Interviewer: The target is a bacterial response regulatory domain-containing protein: MKDAPRVLIVDDNTWMQRIVAKIVASYGWEPIIARDGYEGVALAVEHLPDAVILDLIMPDLTGMHVLRLLKRLPVTADIPVLILSVATEVELLMDAMKCGAAGFIRKPFTRSTIYEKLYPLLGSLPSTDEQHHGTSDRTPAPSTDTEQQALPAQPPIARYQQMPSARDEEELRRWLDSI

The starting design is a 94-residue minibinder: SLVLLAEVIKEHDEEGREPNEEEVVEYYMEEGISEDKARRIIKLAYFIAYVQKYAPDKVKKYAMLALEKIKKMGVSQEFVDEVEREIYREYLLQ

Structure prediction before any mutation:
Amino acid sequence: MKDAPRVLIVDDNTWMQRIVAKIVASYGWEPIIARDGYEGVALAVEHLPDAVILDLIMPDLTGMHVLRLLKRLPVTADIPVLILSVATEVELLMDAMKCGAAGFIRKPFTRSTIYEKLYPLLGSLPSTDEQHHGTSDRTPAPSTDTEQQALPAQPPIARYQQMPSARDEEELRRWLDSI
Amino acid sequence: SLVLLAEVIKEHDEEGREPNEEEVVEYYMEEGISEDKARRIIKLAYFIAYVQKYAPDKVKKYAMLALEKIKKMGVSQEFVDEVEREIYREYLLQ
């Protein structure tokens, strides 16, 4: 049975987890989220993902510890690990590359940066090039209750500016200028 | 980045939810952006999400105008460059 490539995301920041997972899913890959370094190692061993995206700066068990553990365990040593990094910590990034990281993704990043870094790693998995079928075009099923009472769908910032319609460009300009 | 946050906001809005603003502020502050600037960027993302949903034919124009405001905030050139690339890839190539 053919499964979508799985990407483990190890980051303690809920926002970052959600952004990266959304991007991974948008390309047809399956995201697996680990909320800390301990869960990251456990899920890597349990699921044997096709790639890991790893934040180095985490409390307690740091990303460097996770990277070293994954590279020392035979079952996970060959899984490519991409580092999420801010530009200002060159020494830490260099240490991660020396420990066997497959590359890095600089924060802030875009959807296409994630693709460009992951695709070569997922498409070059060891020697089973007979993967057939491209990604399936999955639309998430709409998850709707039978309730028809919807709250007004206004963004929170609209509360400050009372923006009832987007058709008036002068109102859009005023909103933008106020930011 | 700005465009990715706008997409998340739009998806949360479809579910009747809001992203946790304090977690988003933490993300930007890890990037060296001050709290005040981070909250302004969040407001820009809400603006773009609104334009995407209710006036998608205008999103290219207003995304570029939002980029000009980001350039004036004094955030890093790397952040500005990434936002510009996002806008190009997501709105201008389509």

How does it sit?

Designer: Binder helices 1 and 2 lie against target Trp15, Ile19 and Lys22, while helices 3 and 4 meet the target's tail, from Glu169 to Ile179. Helix 5 reaches target Pro108. All structures and binding effects here are computed, not measured in a laboratory.

Interviewer: What about p.Leu5Val + p.Glu26Thr + p.Phe47Leu?

Designer: Leu5 touches target Trp15, Glu26 grazes target Asn13, and Phe47 rests on target Leu172, Trp175 and Leu176. Predicted binding is about the same, so the starting design stays as the working design. Leu47 loses only Leu172, and the smaller hydrophobic side chains seem adequate.

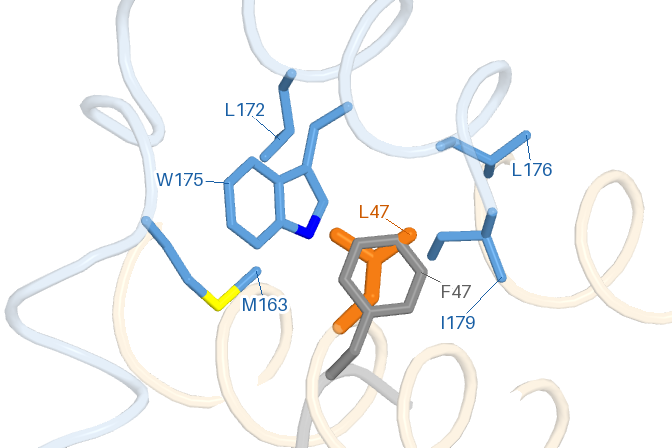
The p.Phe47Leu mutation near target Leu172, Trp175 and Leu176, with the old side chain gray, the new orange and target residues blue. These views use one predicted model apiece and draw its polar contacts as dashes; the text follows the consensus of the predictions, so the two can differ.

Interviewer: And p.Phe47Leu + p.Ala55Arg + p.Arg89Lys?

Designer: Loop residue Ala55 brushes target Ala166, and Arg89 in helix 5 brushes target Thr110 and Ser112. Again the prediction hardly moves. In a shifted pose, Arg55 hydrogen-bonds to Ala166's backbone, but binder Glu11 loses its salt bridge to target Lys22. Gains and losses may cancel.

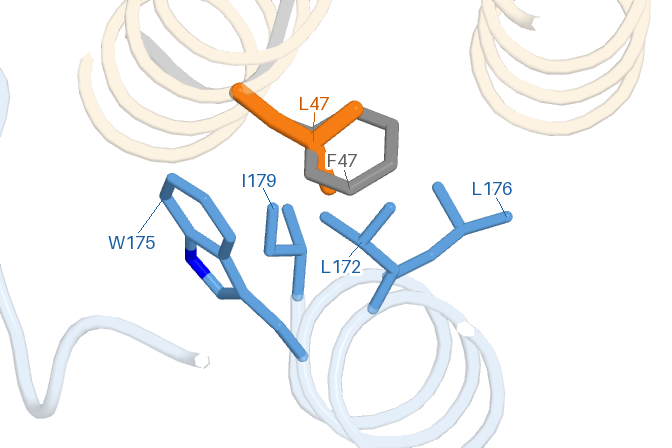
The p.Phe47Leu mutation by target Trp175, Leu176 and Ile179, with the old binder overlaid on the new pose.

Interviewer: How does p.Arg40Phe + p.Phe47Trp + p.Lys61Arg fare?

Designer: Arg40 hydrogen-bonds to target Ile179's backbone, Phe47 sits nearby in helix 3, and Lys61 pairs with target Glu169. This candidate is predicted to bind worse and is dropped. No reliable pose emerges, so crowding by tryptophan is only a guess.

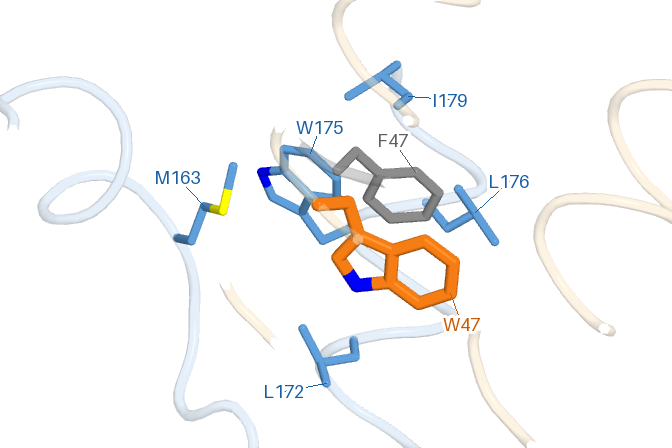
The p.Phe47Trp mutation among target Leu172, Trp175 and Leu176.

Interviewer: What of p.Glu31Leu + p.Arg89Glu?

Designer: Glu31 in helix 2 lies against target Lys107, and Arg89 makes only its glancing contacts. The pair is predicted to bind better and becomes the working design. Leu31 adds packing on target Pro108, whose ring suits a nonpolar neighbor, and Glu89 hydrogen-bonds to target Thr110 and Ser112. Either could be responsible.

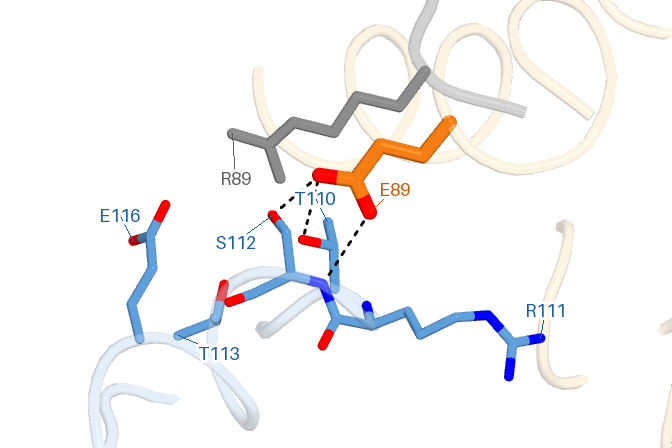
The p.Arg89Glu mutation beside target Thr110 and Ser112.

Interviewer: Then p.Arg17Glu + p.Glu78Ser?

Designer: Loop residue Arg17 is near the like-charged target Arg18, and Glu78 forms a salt bridge with target Arg106. Predicted binding holds level, and neither is kept. The repulsion goes, but so does the bridge, perhaps an even trade.

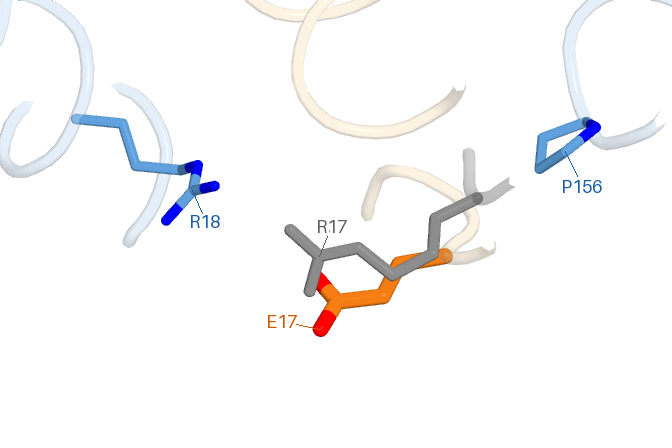
The p.Arg17Glu mutation near target Arg18 and Pro156.

Interviewer: What happens with p.Asp13Gln + p.Leu65Val?

Designer: Asp13 in helix 1 touches target Pro155 through Ile157, and Leu65 in helix 4 touches target Leu176. With little predicted difference, the working design stands. Val65 still reaches Leu176, while Gln13 has no stable contact, suggesting that aspartate's contacts are dispensable.

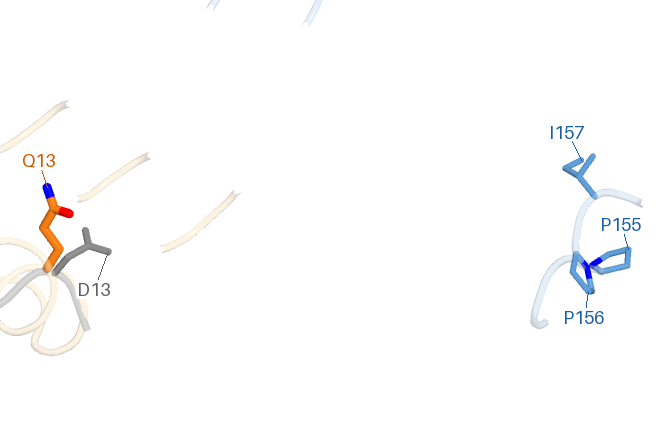
The p.Asp13Gln mutation beside target Pro155, Pro156 and Ile157.

Interviewer: And p.Lys69Val + p.Glu86His?

Designer: Lys69 hydrogen-bonds to the backbone of target Leu176 and Asp177, while Glu86 just grazes target Thr110. These are predicted to bind far worse and are discarded. The pose is uncertain, but valine cannot supply lysine's hydrogen bonds, which makes it the likelier cause.

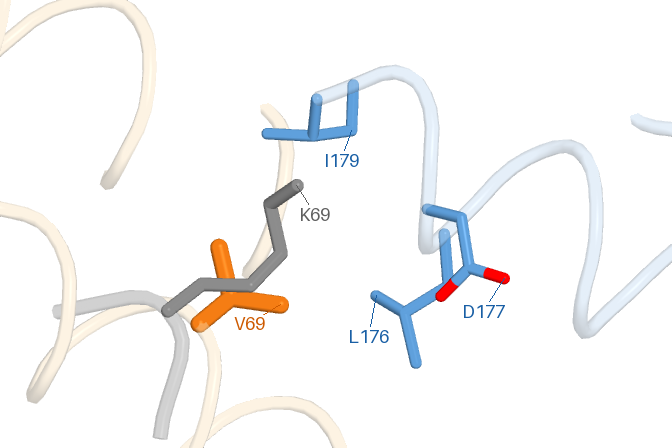
The p.Lys69Val mutation near target Leu176, Asp177 and Ile179.

Interviewer: How about p.His12Ala + p.Arg17Lys?

Designer: His12 leans on target Arg18, and Arg17 lies near that same positive charge. The candidate is predicted to bind better, so both mutations carry forward. Ala12 scarcely reaches Arg18, and Lys17 retains the repulsion. The contacts offer no clear explanation.

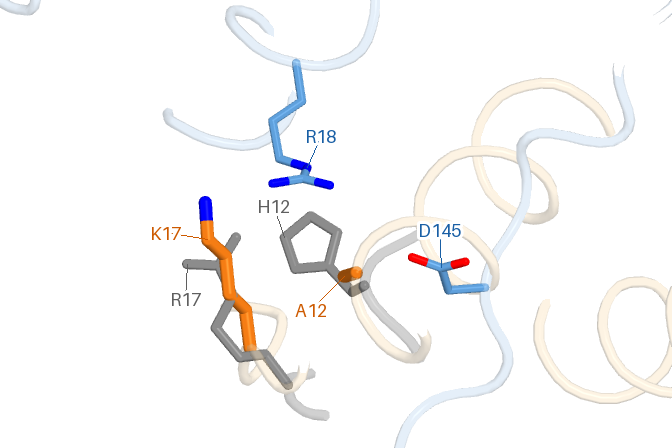
The p.His12Ala + p.Arg17Lys mutations near target Arg18 and Asp145, with the old binder overlaid on the new pose.

Interviewer: What does p.Glu11Leu + p.Tyr46Ala do?

Designer: Glu11 now forms salt bridges with target Arg18 and Lys22, while Tyr46 has no lasting target contact. Predicted binding is far worse, and both are rejected. The pose shifts and Leu11 finds no partner. Losing the charge probably matters, though Tyr46 might also support the binder's fold.

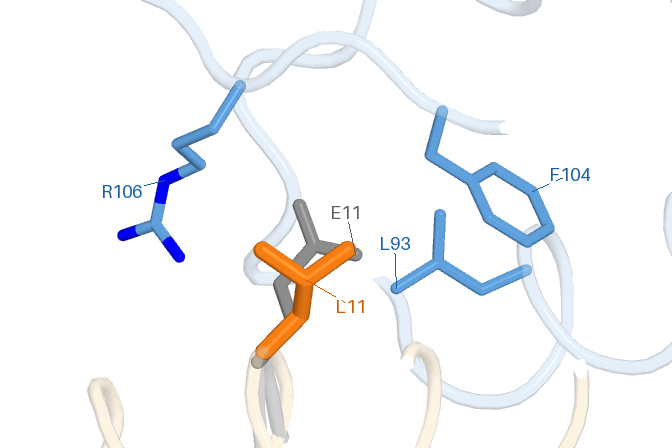
The p.Glu11Leu mutation with target Leu93, Phe104 and Arg106, the old binder overlaid on the new pose.

Interviewer: And p.Glu11Lys + p.Val24Tyr + p.Glu89Ala?

Designer: Glu11 has those bridges, Val24 touches target Trp15, and Glu89 bonds to target Thr110 and Ser112. This set is predicted to bind far worse and is left behind. Without a dependable pose I can only infer that Lys11 repels its positive neighbors, or that Tyr24 crowds Trp15.

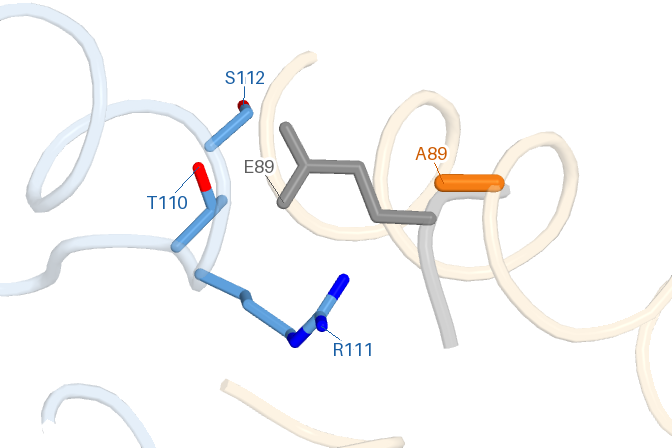
The p.Glu89Ala mutation beside target Thr110, Arg111 and Ser112.

Interviewer: What about p.Glu11Asp + p.Pro19Ile?

Designer: Glu11 still bridges both positive residues, and loop residue Pro19 skims target Trp15. Predicted to bind better, this becomes the working design. Asp11 keeps only the bridge to target Lys22, and Ile19 makes no firm contact. Retaining the negative charge seems useful, but the gain itself is unexplained.

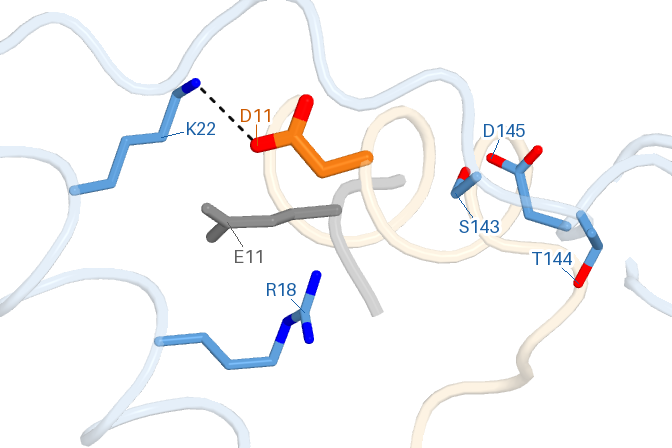
The p.Glu11Asp mutation near target Arg18 and Lys22.

Interviewer: Then p.Leu5Ala + p.Lys10Asn + p.Phe47Tyr?

Designer: Leu5 contacts target Trp15, Lys10 grazes target Ile157, and Phe47 occupies its hydrophobic patch. All three are kept, since together they are predicted to bind better. The pose shifts, and binder Ala5 and Ile19 both touch Trp15. Tyr47 preserves the ring packing, reaches target Ile179 and hydrogen-bonds to target Leu172's backbone. Its hydroxyl plausibly helps, though nothing isolates it.

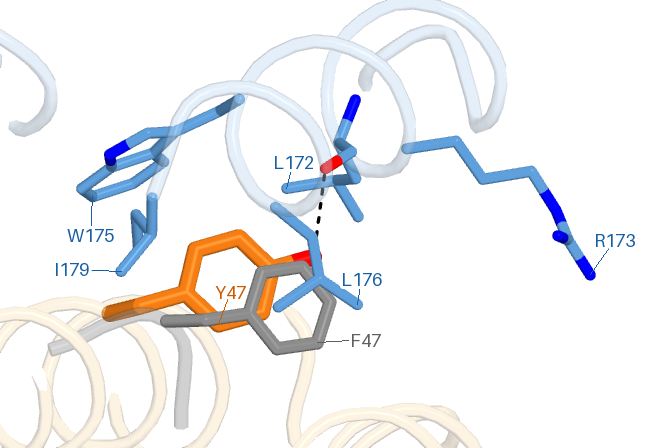
The p.Phe47Tyr mutation among target Leu172, Trp175, Leu176 and Ile179.

Interviewer: How does p.Leu31Trp + p.Leu44Phe + p.Glu89Ser compare?

Designer: Leu31 touches target Lys107 and Pro108, Leu44 touches target Ile179, and Glu89 bonds to target Thr110 and Ser112. The result is predicted to bind better and takes over as the working design. With another pose shift, Trp31 rests on Pro108, and Phe44 covers target Leu176 as well as Ile179. Broader aromatic surfaces may help. Ser89 loses the hydrogen bonds, so they appear inessential.

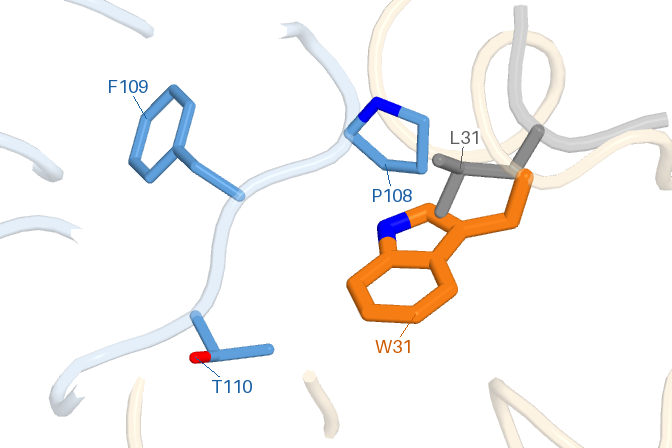
The p.Leu31Trp mutation near target Pro108, with the old binder overlaid on the new pose.

Interviewer: And p.Arg40Glu + p.Glu78Met?

Designer: Arg40 touches and hydrogen-bonds to target Ile179, while Glu78 now lacks a steady partner. The prediction is essentially unchanged, so neither stays. Glu40 only skims Ile179, and Met78 grazes target Pro108. Arginine's bond apparently contributes little.

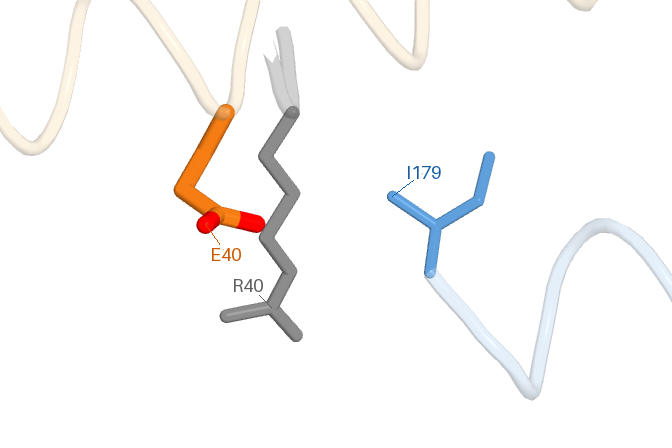
The p.Arg40Glu mutation beside target Ile179.

Interviewer: What of p.Glu30Asn + p.Ala49Asn + p.Glu82Lys?

Designer: Glu30 in helix 2 forms a salt bridge with target Lys107, Ala49 brushes target Ile157, and Glu82 touches target Thr110. Predicted binding is far worse, and the candidate is dropped. Lys82 keeps its contact and Asn49 grazes target Tyr160. Neutral Asn30 still touches Lys107 but loses the bridge, a plausible cost.

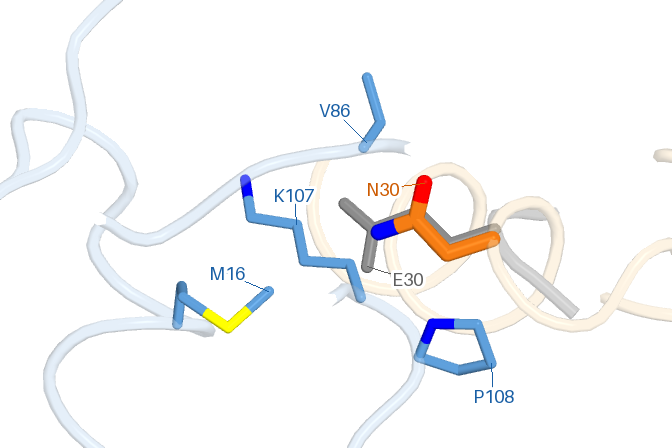
The p.Glu30Asn mutation near target Lys107 and Pro108.

Interviewer: And p.Glu30Asn + p.Trp31Glu?

Designer: Glu30 holds that bridge, and Trp31 lies on target Pro108. This pair is also predicted to bind far worse and is not kept. Asn30 moves to target Val86, and Glu31 offers Pro108 less nonpolar surface. Sharing p.Glu30Asn with the previous candidate implicates that mutation, although it never appears alone.

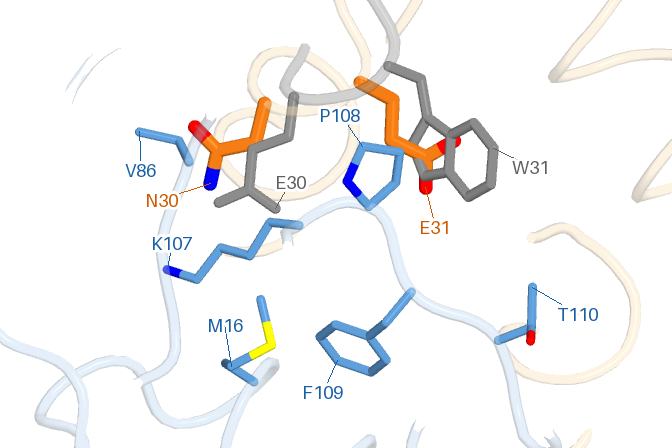
The p.Glu30Asn + p.Trp31Glu mutations near target Val86, Lys107 and Pro108.

Interviewer: Which design comes out best overall?

Designer: The one completed by p.Leu31Trp + p.Leu44Phe + p.Glu89Ser: SLVLAAEVINDADEEGKEINEEEVVEYYMEWGISEDKARRIIKFAYYIAYVQKYAPDKVKKYAMLALEKIKKMGVSQEFVDEVEREIYSEYLLQ

It also carries p.Leu5Ala + p.Lys10Asn + p.Glu11Asp + p.His12Ala + p.Arg17Lys + p.Pro19Ile + p.Phe47Tyr. It is predicted to bind far better than the start, with a confidently modelled interface.

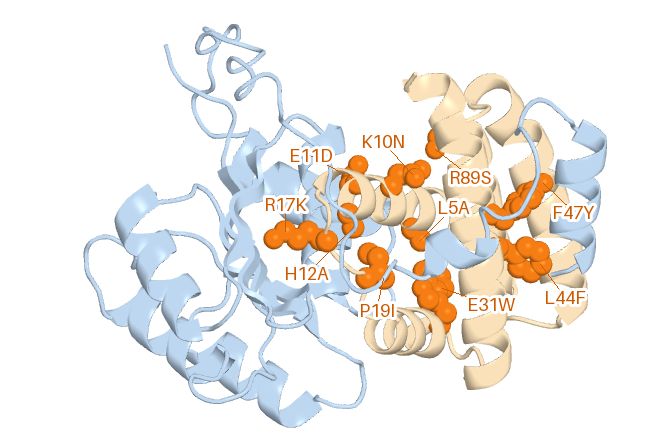
The final complex, with the target pale blue, the binder pale orange and side chains differing from the start as orange spheres.

Interviewer: So what does this target want?

Designer: The predictions favor nonpolar packing with complementary charges around it. Binder Leu4, Val8, Val24 and Tyr27 cover the target's Trp15 and Ile19 surface. Binder Phe44, Tyr47 and Tyr50 cover the tail's hydrophobic patch, and leucine or tryptophan at binder position 31 suits target Pro108.

They also favor acidic residues at binder positions 11 and 30, facing target Lys22 and Lys107, and lysine at 69 near target Asp177. They argue against removing those charges and, less clearly, against tyrosine at 24 or tryptophan at 47. Binder positions 5, 78 and 89 look more forgiving. Because mutations always come in groups, each single-position lesson remains an inference.